# Fitting a minibinder to a charged helical surface

How does a small protein grip a surface that is partly oily and partly charged? Covering nonpolar side chains releases water favorably, but covering charged ones is costly unless they find partners. Our target, a hemerythrin-like domain-containing protein from Alphaproteobacteria, poses just this problem: its helices display glutamates, aspartates and arginines alongside alanines, leucines and isoleucines.

Here is the target: MVSVERLIDEHAQISARSDALLQAAASASPTMLRTMIIGLDTELAAHLATEDFEVYPHLLAKGDMAQREAAEIAMGDFDELAGEWRAYVEEWTADEIESDRELFNEASKRILSALSARVRIENEILYPLALSCGTITLREANARMGAG

And here is our starting binder, 93 residues long: GRRRRERYRERRERAKERNKRFFKSFAKLLVRVARSAKKSAKENGSDDEEISEKAEQIKKLIKFLLDMFKDGGDDFDDLIDEVEEFLDDLFDL

A model of the two together, with the target as the first chain:
Amino acid sequence: MVSVERLIDEHAQISARSDALLQAAASASPTMLRTMIIGLDTELAAHLATEDFEVYPHLLAKGDMAQREAAEIAMGDFDELAGEWRAYVEEWTADEIESDRELFNEASKRILSALSARVRIENEILYPLALSCGTITLREANARMGAG
Amino acid sequence: GRRRRERYRERRERAKERNKRFFKSFAKLLVRVARSAKKSAKENGSDDEEISEKAEQIKKLIKFLLDMFKDGGDDFDDLIDEVEEFLDDLFDL
Repeated sequence: MVSVERLIDEHAQISARSDALLQAAASASPTMLRTMIIGLDTELAAHLATEDFEVYPHLLAKGDMAQREAAEIAMGDFDELAGEWRAYVEEWTADEIESDRELFNEASKRILSALSARVRIENEILYPLALSCGTITLREANARMGAG
Repeated sequence: GRRRRERYRERRERAKERNKRFFKSFAKLLVRVARSAKKSAKENGSDDEEISEKAEQIKKLIKFLLDMFKDGGDDFDDLIDEVEEFLDDLFDL
């Protein structure tokens, strides 16, 4: 059984990298920006693999009808978002960033906002739903939903 | 250049449509969770004050979702109204 605390720690690391990239997008060197993109991509890929192999299969197997529907909605949306992220990573080499910084900044705002929204939805909604079916262990699921 | 900007615009429009579908599906799911929680609370003898607090918490979660989709415009305003109407009916507030 996967630990929600570990998953939330991974979300905090992903969010920190995303925030740093967003703040740097307009002014940092293209090489530095490319390094930041690759670092975020590496961490995101590892995190998504954990969710795909440990979280969503258990939720689909053990959840009630609403919890299974939540997993299906989330997995479908995340597959599309992952495709958008891959396209972003493939498009924005250092040379491409240098060639059109303005479009890079716009593209970065959009994709990083989408990643941030996904992280918050998982922390505030999906992980608490998974805890209610016993798929993920956390002591205070109701407190998280209530504290939001 | 021009081809990259065209690809970006197409991706942006598809992302907006994906966000609308996702939010609508997820808001409906939150309403179903609220309905199930209300039924369980009444079976366990919870009073109306506890049920009203849960309704407010779920309204806050839905408003949280809407804030994340700040490019929503009029389409999201309609969704907000629909979901708030559902929650008011469900919790009899």

Nothing here is measured experimentally; both structures and binding effects are computational predictions.

The binder meets the target with two helices. We compare each mutant with the baseline, meaning the best design so far, on which that mutant is built.

## 1. L61F

The L61F substitution enhances predicted affinity for the target. In the binder's second helix, leucine only grazes target E124, whereas phenylalanine rests against target I125, P128 and L129. The larger ring probably covers a nonpolar patch that leucine cannot reach. We carry F61 forward.

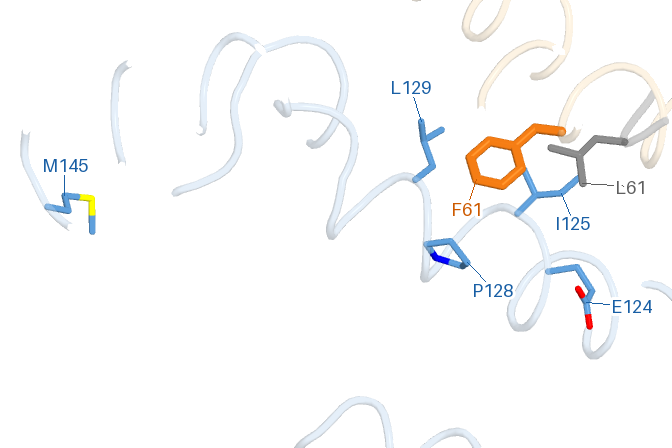
L61F beside target E124, I125, P128 and L129, with the old side chain in gray, the new one in orange and target residues in blue. Here and below, any dashes link polar atoms that lie close in one sampled model; a bond that most other predictions lack is treated as absent in the text.

## 2. R11E

For R11E, the affinity prediction is a decline from the baseline. This arginine in the binder's first helix brushes target A87 and E91, while glutamate makes no lasting contact, perhaps because E91 repels it. Binder R12 also loses its salt bridge to target E106, and binder R18 its contact with target L81. We keep arginine.

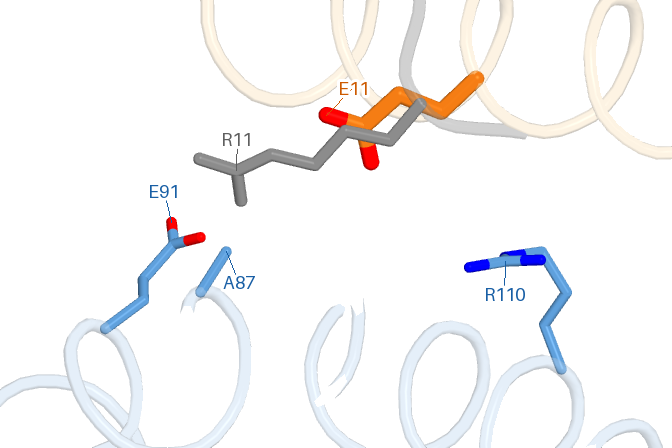
R11E with target A87, E91 and R110.

## 3. Y8R and A15R

After Y8R and A15R, computed affinity is far lower. In the baseline's first helix, Y8 lies against target L103, E106 and A107, and A15 just reaches target E84 and R110. The mutant cannot be placed reliably on the target, so its contacts are unknown. Losing the ring could hurt, as could adding positive charge near target R110, but we cannot separate the two. Neither substitution is kept.

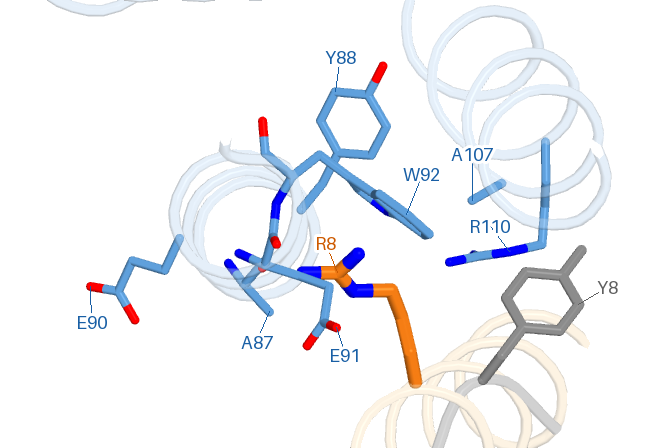
Y8R, laid onto the earlier design's pose, near target E91, W92, A107 and R110.

## 4. R11P and F26L

Together, R11P and F26L appear highly detrimental to modelled binding. In the first helix, binder R11 skims target A87 and E91, while binder F26 nestles among target A70, I73, I125 and L126. No trustworthy arrangement emerges for the mutant complex. Proline may disrupt the helix, and leucine may underfill the ring's space. The baseline stands.

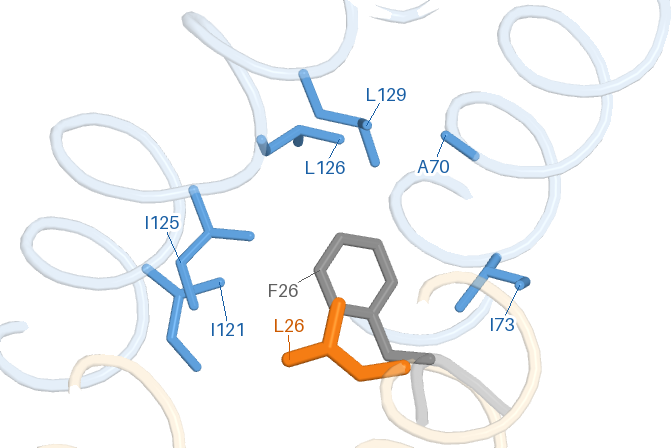
F26L, superimposed on the earlier design's pose, among target A70, I73, I125 and L126.

## 5. R11L and R21N

The mutant carrying R11L and R21N behaves as a weaker binder in the prediction. Binder R11's light contacts disappear, as does the salt bridge from binder R21, further along the first helix, to target E80. Neither replacement steadily engages the target. Binder Y8 trades target E106 for hydrogen bonds to target E91 and W92. Removing positive charges opposite an acidic surface is a plausible cause, and we keep both arginines.

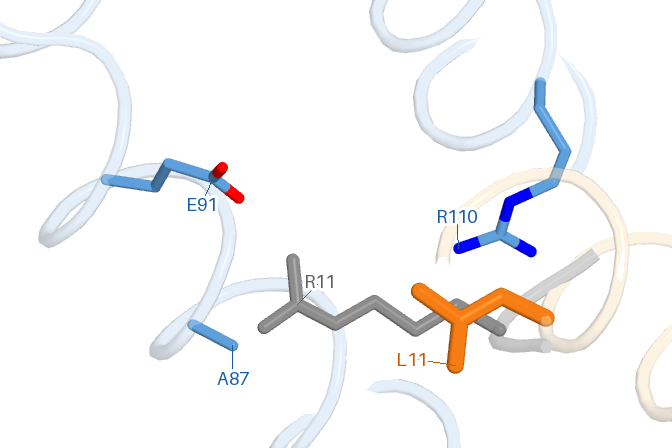
R11L with target A87, E91 and R110.

## 6. R4K and F22H

If we make R4K and F22H, the baseline is expected to remain by far the better binder. Early in the first helix, binder R4 pairs with target E91 and E96, hydrogen-bonds to S99, and leans on W92 and L103. Binder F22 sits against target I73, D77 and I121. The mutant's placement is too uncertain to read. Lysine offers fewer hydrogen-bonding options than arginine, and histidine is more polar than phenylalanine, so either could contribute. We take neither.

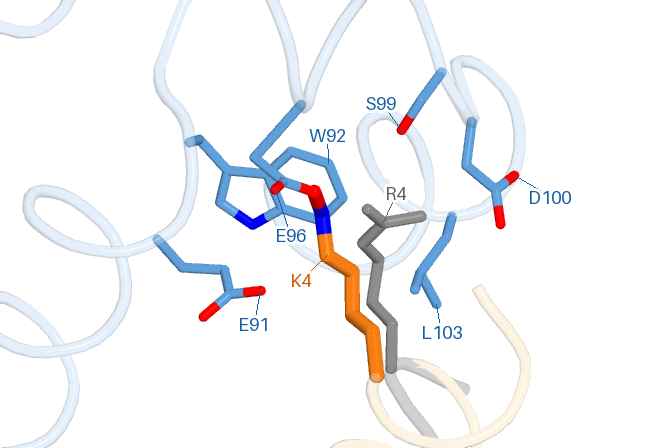
R4K among target E91, W92, E96, S99 and L103.

## 7. A15G and F64V

The A15G and F64V substitutions together raise predicted affinity. Glycine, like alanine, only grazes target E84 and R110. In the second helix, valine retains phenylalanine's contacts with target E124 and I125 but not R120, which now forms a salt bridge with binder D67. Removing the ring may make room for that pairing, although we cannot credit either substitution alone. Both enter the baseline.

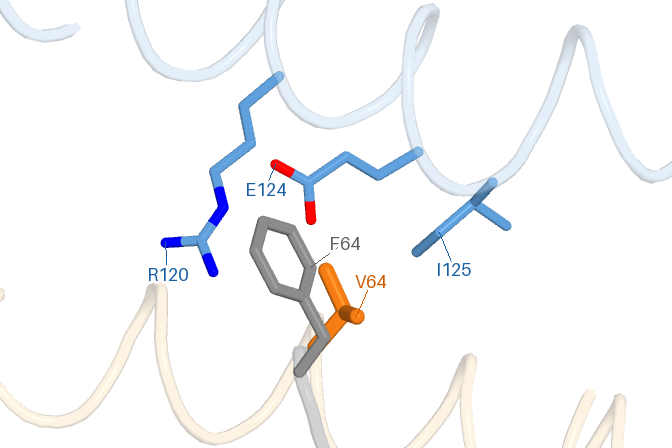
F64V beside target R120, E124 and I125.

## 8. V64I

For V64I, the computed affinity shows essentially no departure from the baseline. Isoleucine meets target E124 and I125 just as valine does, so the extra carbon seems to buy nothing. We stay with valine.

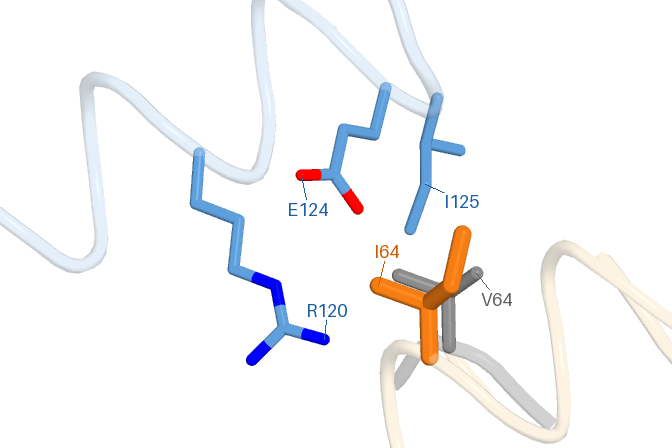
V64I beside target R120, E124 and I125.

## 9. G15Y

After G15Y, predicted affinity is much lower. Where glycine barely reaches target E84 and R110, tyrosine presses on target A114, and the binder shifts. Binder Y8 loses contact with target R110, and binder R18 loses both its packing and its salt bridge with target E84. The ring likely acts as a wedge where there is little room. Glycine stays.

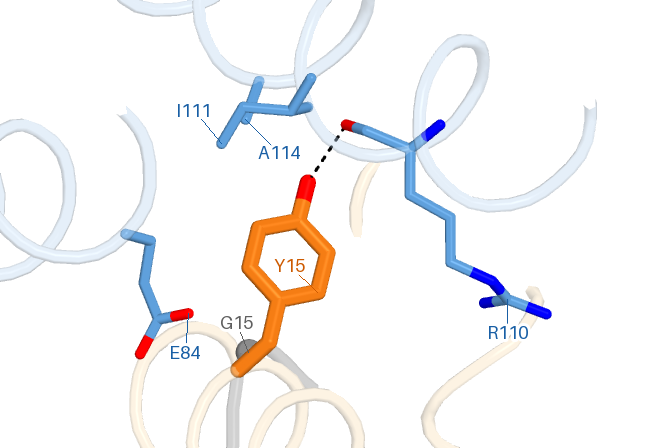
G15Y among target E84, R110, I111 and A114.

## 10. M68T

M68T appears beneficial to modelled binding. Methionine, in the binder's second helix, touches target A117, R120 and I121. Threonine keeps the nonpolar partners, A117 and I121, while binder Y8 loses contact with target R110. A shorter, less flexible side chain may cost less to hold in place, but the contacts alone do not explain the gain. T68 joins the baseline.

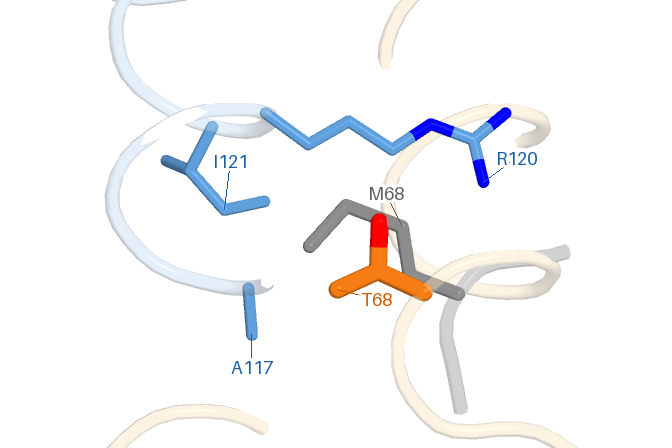
M68T beside target A117, R120 and I121.

## 11. F22Y

Mutant F22Y is predicted to be a severely compromised binder. Both rings contact target I73, D77 and I121, so the immediate partners give no clear explanation. Elsewhere, contacts rearrange: binder Y8 moves from target E106 to W92, and binder R18 stops packing against target D77. Perhaps the added hydroxyl is costly to bury or crowds the site. We keep phenylalanine.

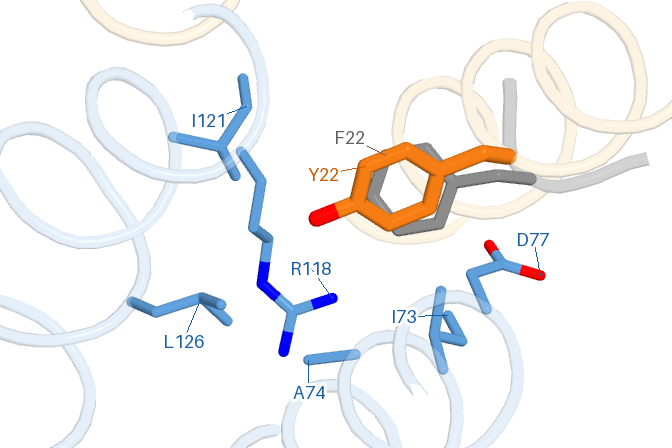
F22Y among target I73, A74, D77 and I121.

## 12. F26E

If F26E goes ahead, we expect the baseline to outperform it by a wide margin. Phenylalanine spans target A70, I73, I125 and L126, whereas glutamate holds only I73, which binder L29 no longer touches. We are probably paying twice, by giving up nonpolar packing and by placing a charge in an oily patch. F26 stays.

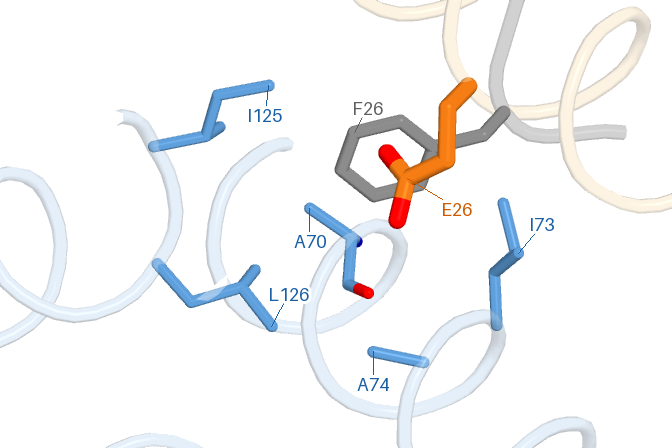
F26E among target A70, I73, I125 and L126.

## 13. R11K

The R11K substitution reduces predicted affinity. In the current baseline, binder R11 lies against target A87 and forms a salt bridge with target E91. Lysine preserves the bridge but not the packing, and binder R7 loses its own bridge to target E91. Positive charge alone seems insufficient; arginine's longer reach and broad, flat end may matter too. We retain it.

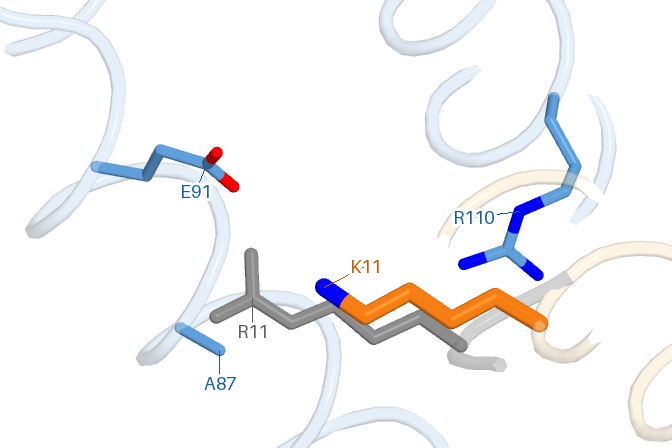
R11K with target A87, E91 and R110.

## 14. L30F and D71E

For L30F with D71E, the affinity forecast is a drop from the baseline. Neither original residue steadily contacts the target. The new first-helix phenylalanine brushes target I125, and the glutamate, in a binder loop, forms a salt bridge with target R120. Binder L65 gains target I121 and I125, but binder F26 loses target I125 and L126. Disturbing F26 may outweigh the additions, and neither substitution is kept.

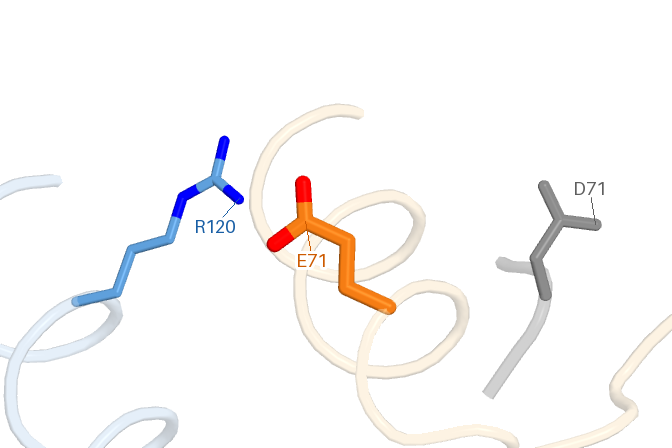
D71E beside target R120, with the old binder laid onto the new pose.

## 15. V64A

After V64A, computed affinity is about the same. Valine in this baseline touches target R120, E124 and I125, and alanine still reaches the latter two. Bulk apparently matters little here across alanine, valine and isoleucine. Valine remains.

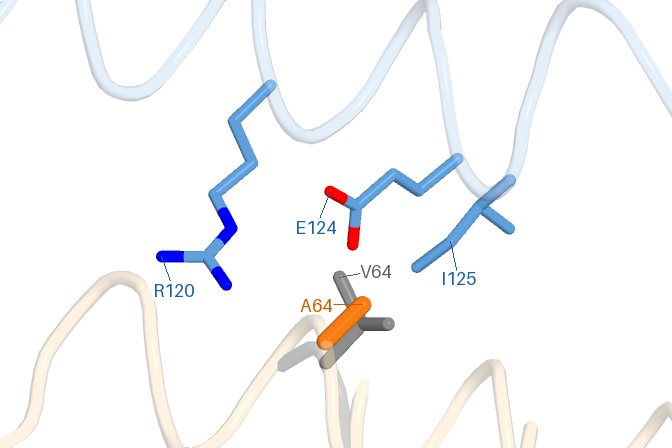
V64A beside target R120, E124 and I125.

## 16. V64S

V64S appears harmful to predicted binding. Serine exchanges valine's packing against target R120, E124 and I125 for hydrogen bonds to R120. Binder F61 also picks up target R120, leaving target P128 and L129. Since alanine is tolerated, polarity is a likelier culprit than small size. We keep valine.

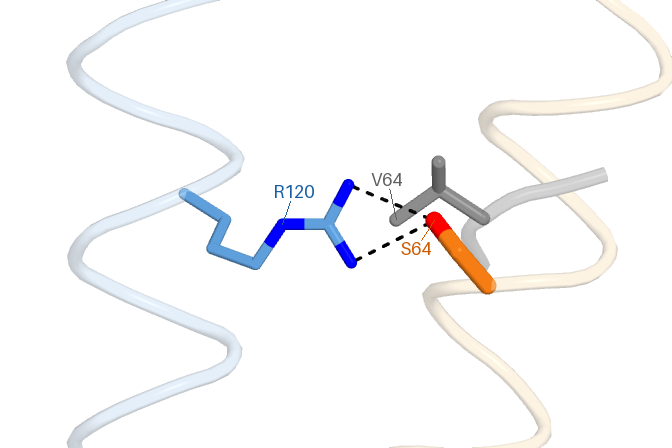
V64S beside target R120, with the old binder superimposed on the new pose.

## 17. R11E and D71E

The mutant combining R11E and D71E is modelled as a poorer binder. Binder E71 again gains a salt bridge to target R120, while binder V64 loses contact with that arginine. At binder position 11, glutamate gives up target A87 and E91 and merely skims target R110. The result echoes R11E alone, though D71E is never tested by itself. The baseline is unchanged.

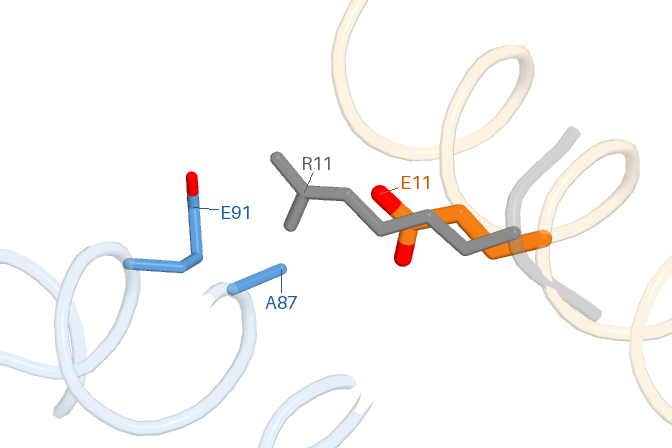
R11E with target A87 and E91.

## What this target wants from a binder

The best design carries A15G, L61F, F64V and M68T. It is predicted to bind far better than the starting design, and its interface is modelled with confidence.

Here is its sequence: GRRRRERYRERRERGKERNKRFFKSFAKLLVRVARSAKKSAKENGSDDEEISEKAEQIKKFIKVLLDTFKDGGDDFDDLIDEVEEFLDDLFDL

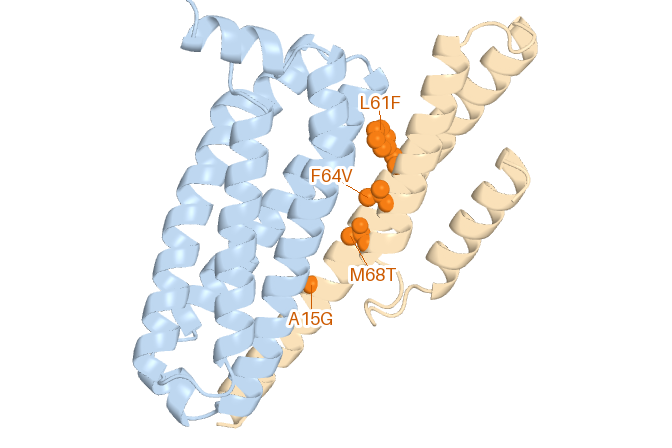
The final complex, with the target in pale blue, the binder in pale orange and side chains that differ from the start as orange spheres.

The predictions favor phenylalanines over the target's nonpolar patches. Binder F22 covers target I73 and I121; binder F26 covers target A70, I73, I125 and L126; and binder F61 extends the coverage to target P128 and L129.

Opposite the acidic stretch, they favor arginines along the first helix. Binder R4, R7 and R11 converge on target E91, binder R18 pairs with target D77 and E84, and binder R21 with target E80, while binder Y8 rests on target L103, E106 and A107. Of these binder positions, only 11 is tested alone, and there even lysine falls short.

Elsewhere, the models favor modest side chains on the binder: glycine or alanine at 15, a nonpolar alanine, valine or isoleucine at 64, and threonine over methionine at 68. They argue against bulk at 15, a hydroxyl at 22 or 64, and negative charge at 11 or 26. Finally, they suggest judging any new hydrogen bond or salt bridge together with the packing that is lost around it.